Designing a minibinder for an Actinomycetes transposase

The target is a transposase IS204/IS1001/IS1096/IS1165 DDE domain-containing protein from Actinomycetes.

Target sequence: MVVDHFHLVKLGNDALTKVRRRVTWDLRDRRGGKLDPEWAHRRRLLTAWERLSDKNFATMWNAIVAEDDTGQILSAWIAKEELRTLLSTVHAGGDAHLTRYRLHRFLAWCIDSQIPELLTLAATVDTWWPEINAFIATGITRLGPN

Starting binder sequence: MDIIIDILLFMVNYYIENFDKSDIEAMERFVEQIEIFLKRMGGYSEAIREFEELRREFKRVVNNPDYTKEELRDILEKIRDFLDRIKERYR

A model of the two together, with the target as the first chain:
Amino acid sequence: MVVDHFHLVKLGNDALTKVRRRVTWDLRDRRGGKLDPEWAHRRRLLTAWERLSDKNFATMWNAIVAEDDTGQILSAWIAKEELRTLLSTVHAGGDAHLTRYRLHRFLAWCIDSQIPELLTLAATVDTWWPEINAFIATGITRLGPN
Amino acid sequence: MDIIIDILLFMVNYYIENFDKSDIEAMERFVEQIEIFLKRMGGYSEAIREFEELRREFKRVVNNPDYTKEELRDILEKIRDFLDRIKERYR
């Protein structure tokens, strides 16, 4: 795995996309299409929460929750947002206690979900965490106070 | 987990603010998601017990064929108040 900022952000989105595609196959026995809520909202799922309007977020959430009985897609969306928050914390120079807390919360969320793609994501982040943290923290310290 | 409680608060506020335009089946699934997410978060066992009473009240309302919109709105507001308390307790 190549450890850089762009690739790290992509990890969560890739896991979410894999979960979405598998759930579509599990629900519908085919590839997704425009009549499927999870496909129709696929770009919204990949958009950072703070960049979605309140209306677009609620529309996406309601459409997906109506057909994803076990909440797998929304669980993967949460994992992606937690990963983004964890990486942003390291990038902003957050203290070690906050970073460790957010890492633990992210890993626990993924593991307790029992979703295969999230287990893989958690294993990747856990395995490479020393390198991820060192890379991001070094870059942050060179940018100064702001 | 801060983001999960914020999501649940956002959605319950959305249902209350858009009550007349919201689908009851979506609300039912949302209430099920609250329980699932709280159970998965870990360390919220007391909150889960508190929520079980609200979930049962919600189910009694929606399973009553003569329920009123006021009854449904009232339980949604109780759930909102619960989530506000959880957010403050674990801030």
């Amino acid at each position: 795995m190549v450890v850089d900022h762009f690739h790290l952000v992509k990890l969560g989105n890739d896991a979410l996309t894999k979960v979405r595609r598998r759930v579509t196959w599990d629900l519908r026995d085919r590839r997704g299409g425009k009549l499927d809520p999870e496909w129709a909202h696929r770009r919204r799922l990949l958009t950072a929460w703070e960049r979605l309007s309140d209306k677009n977020f609620a529309t996406m959430w309601n459409a997906i929750v109506a057909e994803d009985d076990t909440g797998q897609i929304l669980s993967a969306w949460i994992a992606k947002e937690e990963l983004r928050t964890l990486l942003s914390t390291v990038h902003a120079g957050g203290d070690a206690h906050l970073t460790r807390y957010r890492l633990h919360r992210f890993l626990a969320w993924c593991i307790d979900s029992q979703i295969p793609e999230l287990l893989t994501l958690a294993a990747t982040v856990d395995t490479w965490w020393p390198e991820i943290n060192a890379f991001i923290a070094t870059g942050i310290t060179r940018l100064g106070p702001n | 987990m801060d983001i999960i409680i914020d999501i649940l608060l956002f959605m319950v506020n959305y249902y209350i603010e858009n009550f007349d335009k919201s689908d009851i089946e979506a609300m039912e699934r949302f209430v099920e998601q609250i329980e699932i997410f709280l159970k998965r978060m870990g360390g919220y066992s007391e909150a889960i017990r508190e929520f079980e009473e609200l979930r049962r009240e919600f189910k009694r309302v929606v399973n009553n064929p003569d329920y009123t919109k006021e009854e449904l709105r009232d339980i949604l507001e109780k759930i909102r108040d619960f989530l506000d308390r959880i957010k403050e307790r674990y801030r």

All structures and outcomes below are computed predictions, and none has been measured in an experiment.

1. What happens when the binder takes on Asp2Asn and Ile7Gln? Prediction: The variant ranks far lower than the parent sequence, the best design so far. Binder Ile7, in the first helix, rests against target Trp49, Trp61, Trp77 and Ile78, while Asp2 only grazes target Arg105. The variant has no reliable placement. A polar amide among hydrophobic side chains is a plausible cause, though the two substitutions are not separated.

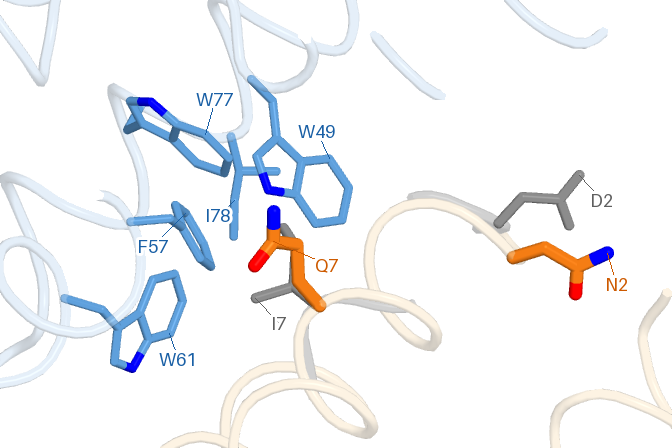
Ile7Gln and Asp2Asn laid onto the parent's pose, with old side chains in gray, new ones in orange, and target Trp49, Trp61, Trp77 and Ile78 in blue. Throughout, dashed lines are the polar contacts of just the one model drawn; the description keeps to bonds found in a majority of the models.

2. How does Ile3Arg fare in the first helix? Prediction: It is expected to hurt. Isoleucine lies against target Trp49, Glu81 and Glu82. Arginine keeps Trp49, forms salt bridges with target Glu50 and Glu81 and hydrogen-bonds to Thr85. However, it approaches the positive target Arg84, and binder Ile7 loses target Ile78, so the new bonds may come at a price.

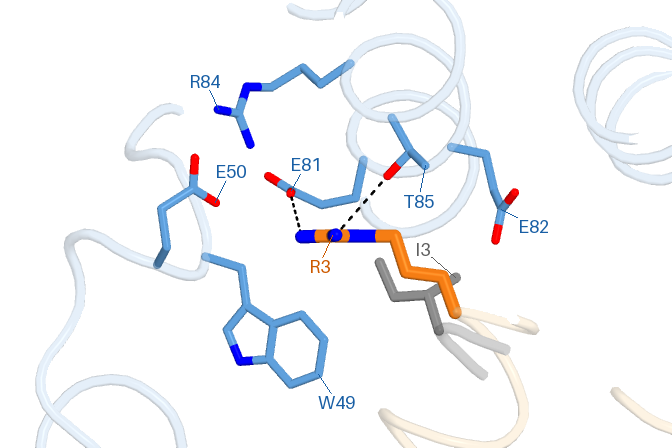
Ile3Arg beside target Trp49, Glu50, Glu81, Arg84 and Thr85.

3. What do Ile7Thr and Arg29Trp do together? Prediction: The pair ranks lower. The smaller threonine touches target Phe57 and Trp61 but gives up Trp49, Trp77 and Ile78. In the second helix, tryptophan meets target Val65 and Gly71, losing arginine's salt bridge to Asp69 and hydrogen bond to the Ala66 backbone. Either set of losses could be responsible.

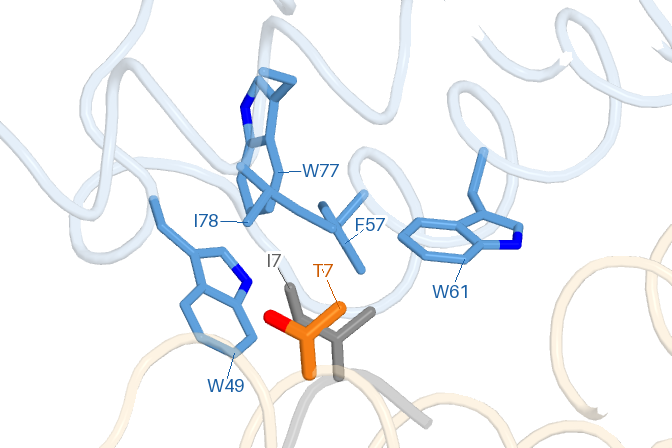
Ile7Thr among target Trp49, Phe57, Trp61, Trp77 and Ile78.

4. Where do Tyr15Gln and Phe37Tyr leave the design? Prediction: It ranks about level, and the parent sequence stays. Glutamine loses the hydrogen bond from binder Tyr15 to target Asn62. Tyrosine at 37 retains phenylalanine's contacts with target Trp61, Ile78 and Trp109. Both changes may be minor, or they may offset each other.

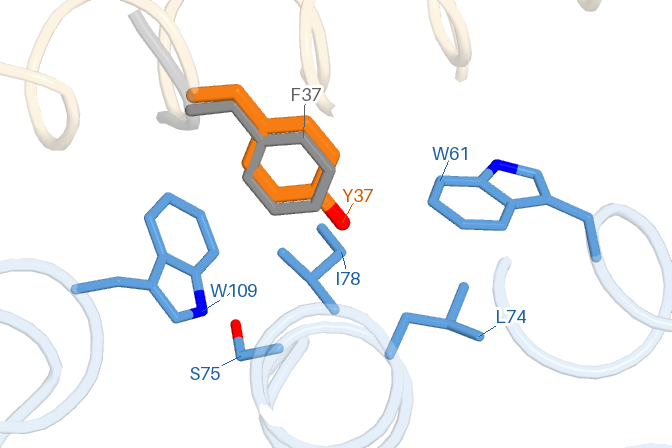
Phe37Tyr with target Trp61, Ile78 and Trp109.

5. What follows from Met1Leu with Tyr14Thr? Prediction: This step is expected to hurt. Leucine settles against target Tyr101, which methionine hardly reaches, while threonine nearly lets go of target Ala58. Losing the reach of the binder's aromatic ring may outweigh the new contact.

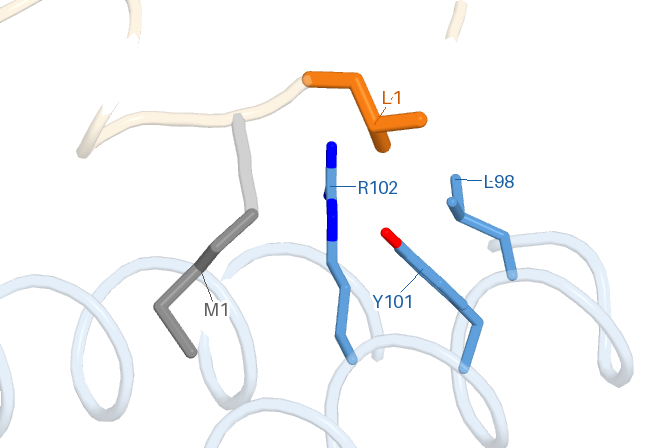
Met1Leu near target Leu98, Tyr101 and Arg102, with the old binder laid onto the new pose.

6. How do two lysines, Ile3Lys and Ile7Lys, affect the design? Prediction: It ranks far lower. The isoleucines contact target Trp49, Trp61, Trp77, Ile78, Glu81 and Glu82 between them, whereas the variant cannot be placed with confidence. Burying charge is generally costly, but this step alone cannot say which lysine matters.

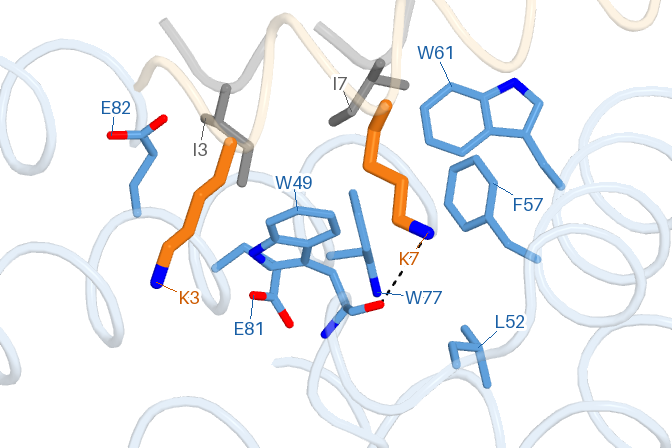
Ile7Lys and Ile3Lys with target Trp49, Trp61, Trp77, Glu81 and Glu82.

7. What does the added hydroxyl of Phe10Tyr do? Prediction: It is expected to hurt. Phenylalanine, in the first helix, sits on target Asp54, Phe57 and Ala58. Tyrosine trades Ala58 for Trp49 and hydrogen-bonds to Asp54. That bond may not repay the cost of stripping water from the polar groups.

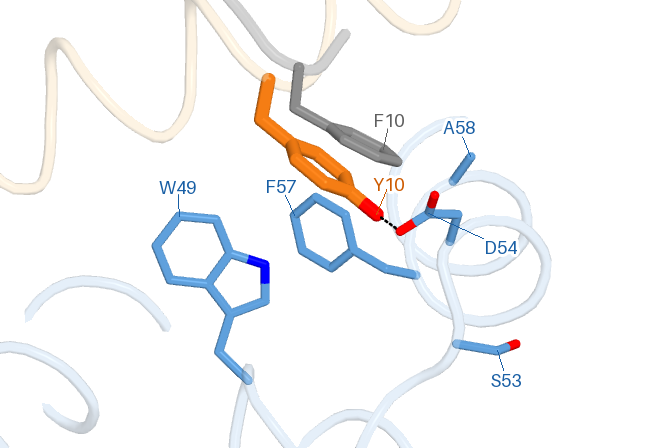
Phe10Tyr beside target Trp49, Asp54, Phe57 and Ala58.

8. How does Ile3Asn with Met41Glu compare? Prediction: The variant ranks lower. Asparagine hydrogen-bonds to target Thr85 and the Glu81 backbone but leaves Trp49. In the binder's loop, glutamate forms a salt bridge with target Arg105, which methionine only brushes. The lost hydrophobic contact may count for more than these polar gains.

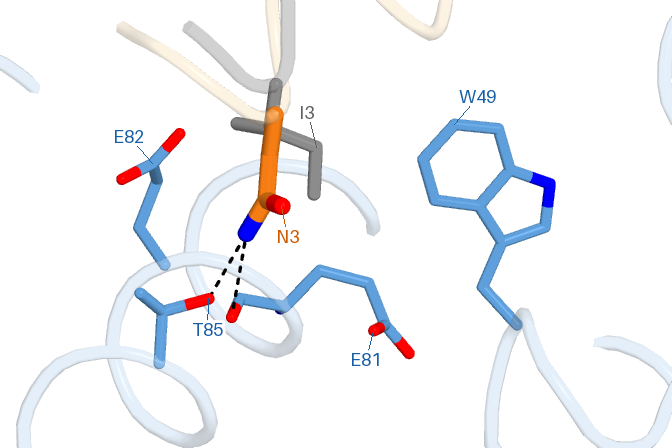
Ile3Asn with target Trp49, Glu81, Glu82 and Thr85.

9. What comes of Tyr14Arg and Tyr44Phe? Prediction: Together they are expected to hurt. Arginine still touches target Ala58, as tyrosine does, and loop position 44 loses only a faint contact with target Arg105. These contacts do not explain the drop.

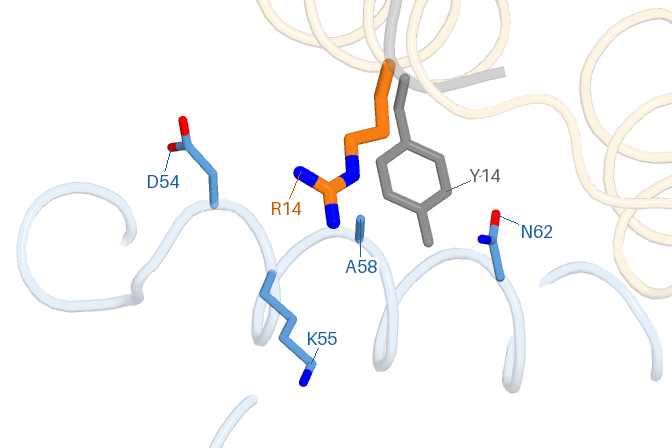
Tyr14Arg near target Asp54, Lys55, Ala58 and Asn62.

10. What is the effect of Phe30Arg and Arg40Lys in the second helix? Prediction: The design ranks far lower. Binder Arg40 hydrogen-bonds to target Ser75 and lies against Trp109, Asp112 and Ser113, while binder Phe30 scarcely meets target Trp61. No dependable pose emerges for the variant. Lysine may fail to replace arginine's broad bonding group, or charge at 30 may disturb the binder's fold.

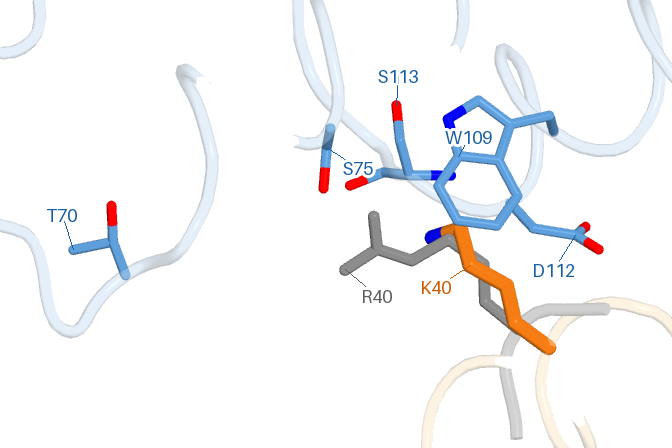
Arg40Lys with target Ser75, Trp109, Asp112 and Ser113.

11. What does Ile3Lys do alone? Prediction: The ranking is essentially unchanged, and the substitution is not kept. Lysine retains target Trp49, leaves Glu82 and bonds to Glu81 and Thr85. This points to Ile7Lys as the main problem in step 6. Like arginine in step 2, lysine nears target Arg84 and costs binder Ile7 its contact with target Ile78, so those features alone cannot explain arginine's lower rank.

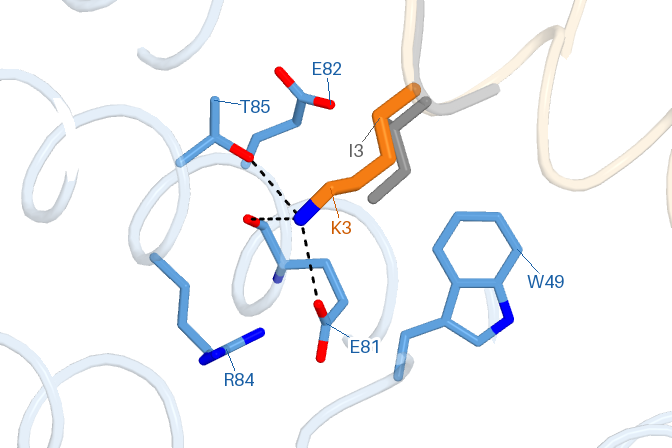
Ile3Lys beside target Trp49, Glu81, Arg84 and Thr85.

12. How do Ile7Phe and Met41Tyr fare? Prediction: The pair ranks higher and enters the parent sequence. Phenylalanine keeps target Trp49, Trp61 and Trp77, leaves Ile78, and adds Phe57 and Leu74. Tyrosine turns a glancing contact with target Arg105 into packing and a hydrogen bond. A ring at 7 plausibly fills the aromatic patch better, although either substitution could supply the gain.

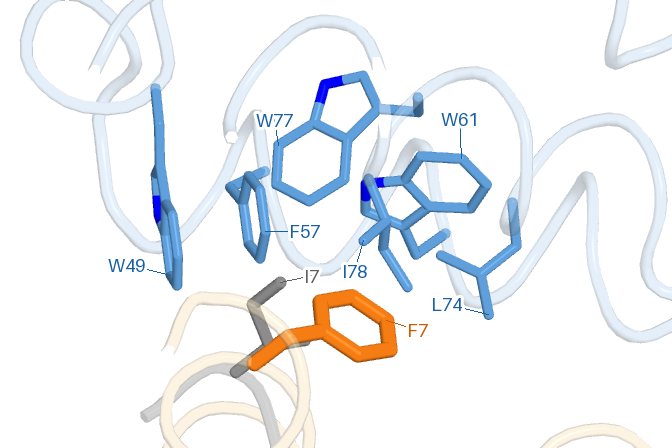
Ile7Phe among target Trp49, Phe57, Trp61, Leu74 and Trp77.

13. What about Ile3Trp with Phe30Tyr? Prediction: This is expected to hurt greatly. Tryptophan adds target Trp77 and Thr85 to isoleucine's contacts, while position 30 loses its light touch on target Val65. Elsewhere, binder Ile4 loses target Trp109 and binder Phe7 loses target Leu74. The bulky indole may displace the first helix, or the new hydroxyl may unsettle the fold.

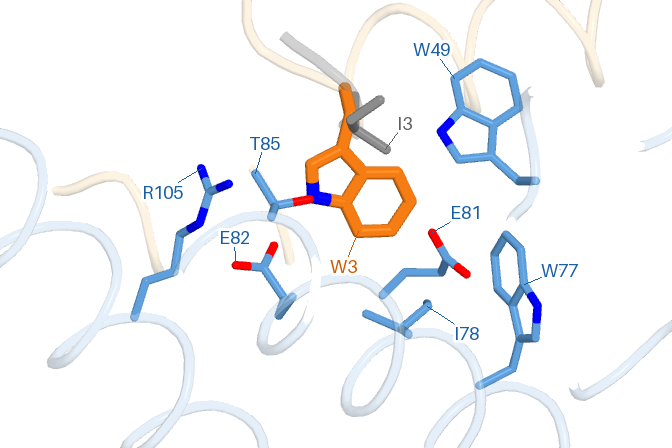
Ile3Trp with target Trp49, Trp77, Ile78 and Thr85, the old binder laid onto the new pose.

14. Where do Asp2Glu and Phe7Lys place the design? Prediction: Lower than the parent sequence. Glutamate preserves the salt bridge to target Arg105 and adds a hydrogen bond to Tyr101. Lysine lies along the same target aromatic rings as phenylalanine but misses Leu74. A charge in this hydrophobic patch is again the likelier culprit.

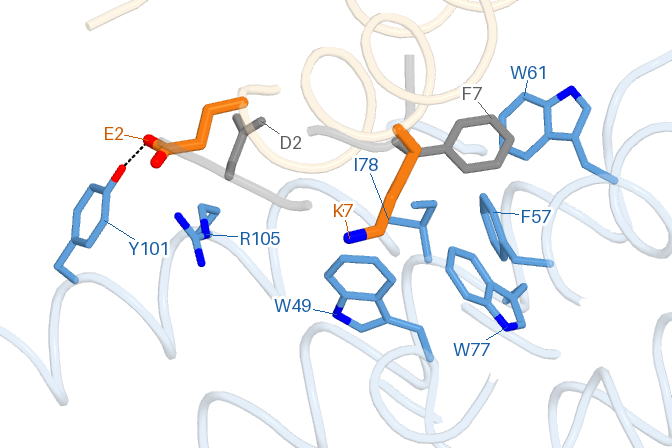
Phe7Lys and Asp2Glu with target Trp49, Phe57, Trp61, Tyr101 and Arg105.

15. What does Phe37His do in the second helix? Prediction: It is expected to help greatly, and it is carried forward. Histidine keeps target Leu74 and Trp109, exchanges Ile78 for Gly71, and hydrogen-bonds to Ser75. Binder Gln33 also gains target Val65 and the Asp69 backbone, and binder Ile36 reaches target Thr70. A compact polar ring seems to suit this spot, where tyrosine in step 4 makes no such bond.

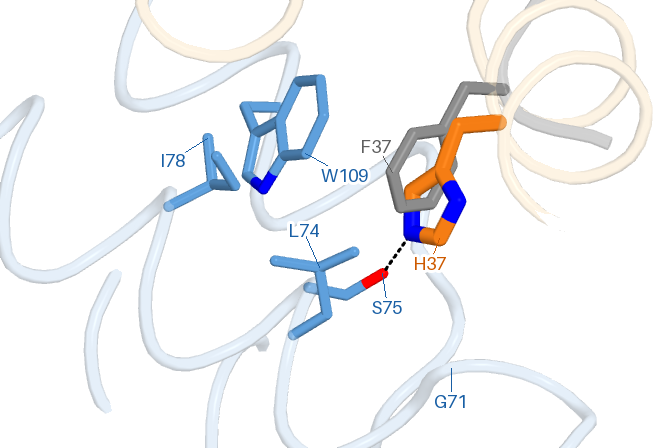
Phe37His beside target Gly71, Leu74, Ser75 and Trp109.

16. How does the design respond to Ile3Pro? Prediction: It ranks far lower. Proline still touches target Glu81 and Glu82 but loses Ile78 and the hydrogen bond from the binder's backbone to Glu82. Proline has no amide hydrogen to donate, which probably contributes. Farther away, binder Tyr41 loses target Ser75 and Ser113.

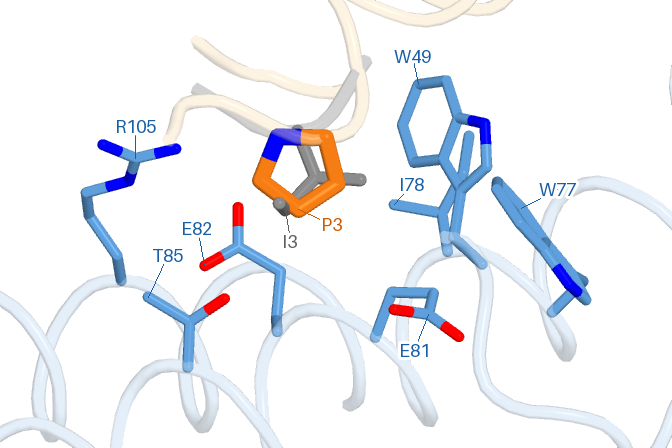
Ile3Pro with target Ile78, Glu81 and Glu82.

17. What does Met1Trp do at the binder's tip? Prediction: The substitution is expected to hurt. Methionine only skims target Glu82, whereas tryptophan lies against Tyr101 and hydrogen-bonds to it. Meanwhile binder Gln33, Ile36 and Gly42 lose contacts with target Asp69, Thr70 and Asp112, respectively, suggesting that the local gain shifts the rest of the binder.

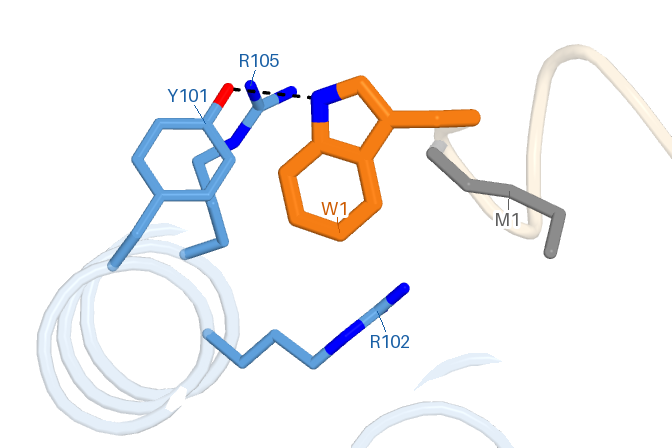
Met1Trp near target Tyr101, Arg102 and Arg105.

18. What results from Arg29His and Gly43Arg? Prediction: The variant ranks higher and becomes the parent sequence. Histidine maintains the contacts with target Val65 and Ala66. Where glycine has no lasting contact, the loop's new arginine hydrogen-bonds to target Tyr101 and rests against Arg105 despite their like charges. Binder His37 and Arg40 also gain bonds to the target Gly71 backbone. These additions may explain the gain, but neither substitution is tested alone.

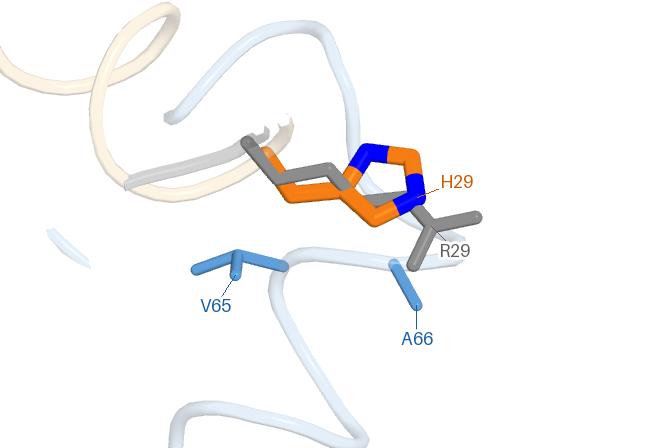
Arg29His beside target Val65 and Ala66.

19. How do Asp2Gln and Arg40Thr compare? Prediction: They make little difference and are not adopted. Glutamine touches target Arg105 without aspartate's salt bridge. Threonine gives up arginine's hydrogen bonds to target Thr70, Gly71 and Ser75, and only grazes Asp112 and Ser113. The contacts do not explain why these losses are tolerated.

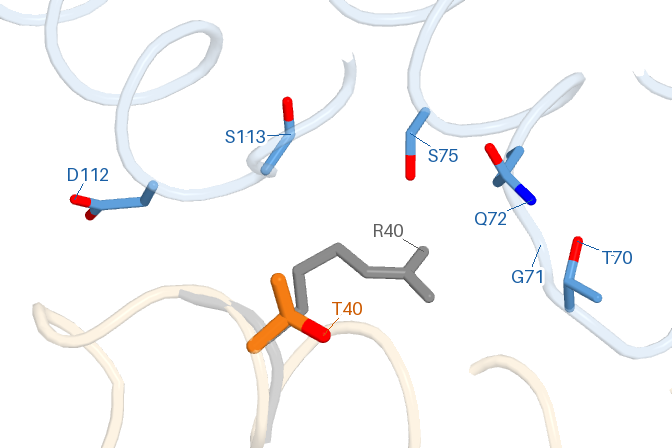
Arg40Thr with target Thr70, Gly71, Ser75, Asp112 and Ser113.

The best design overall carries Ile7Phe, Arg29His, Phe37His, Met41Tyr and Gly43Arg. It ranks far higher than the start, and its interface is predicted with confidence.

Final binder sequence: MDIIIDFLLFMVNYYIENFDKSDIEAMEHFVEQIEIHLKRYGRYSEAIREFEELRREFKRVVNNPDYTKEELRDILEKIRDFLDRIKERYR

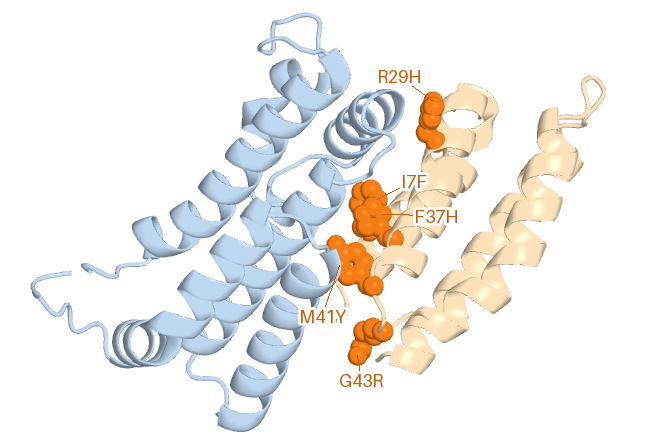
The whole final complex, with the target in pale blue, the binder in pale orange and side chains that differ from the start as orange spheres.

The predictions favor a hydrophobic face on the binder's first helix. Phe7 meets target Phe57, Trp61 and Leu74, supported by binder Ile4, Phe10 and Met11, and position 10 does better without a hydroxyl. Binder Ile3 covers target Trp49 and Ile78 while its backbone bonds to Glu82. Lysine is tolerated there in the starting design.

On the second helix and the loop after it, the predictions favor side chains that both pack and hydrogen-bond. The clearest case is binder His37, against target Gly71, Leu74, Ser75 and Trp109. Binder Tyr41 ends up bonded to target Ser75 and Trp109, and binder Arg43 to target Tyr101, though each arrives with a partner substitution. Binder Arg40 appears replaceable in the final design despite its bonds.

The predictions argue against proline or arginine at binder position 3 and tryptophan at 1. With less certainty, because the substitutions come in pairs, they also disfavor polar or charged residues at 7, tryptophan at 3, and replacing binder Tyr14 or Phe30. An added hydrogen bond or salt bridge is not by itself enough to make a design rank higher against this target.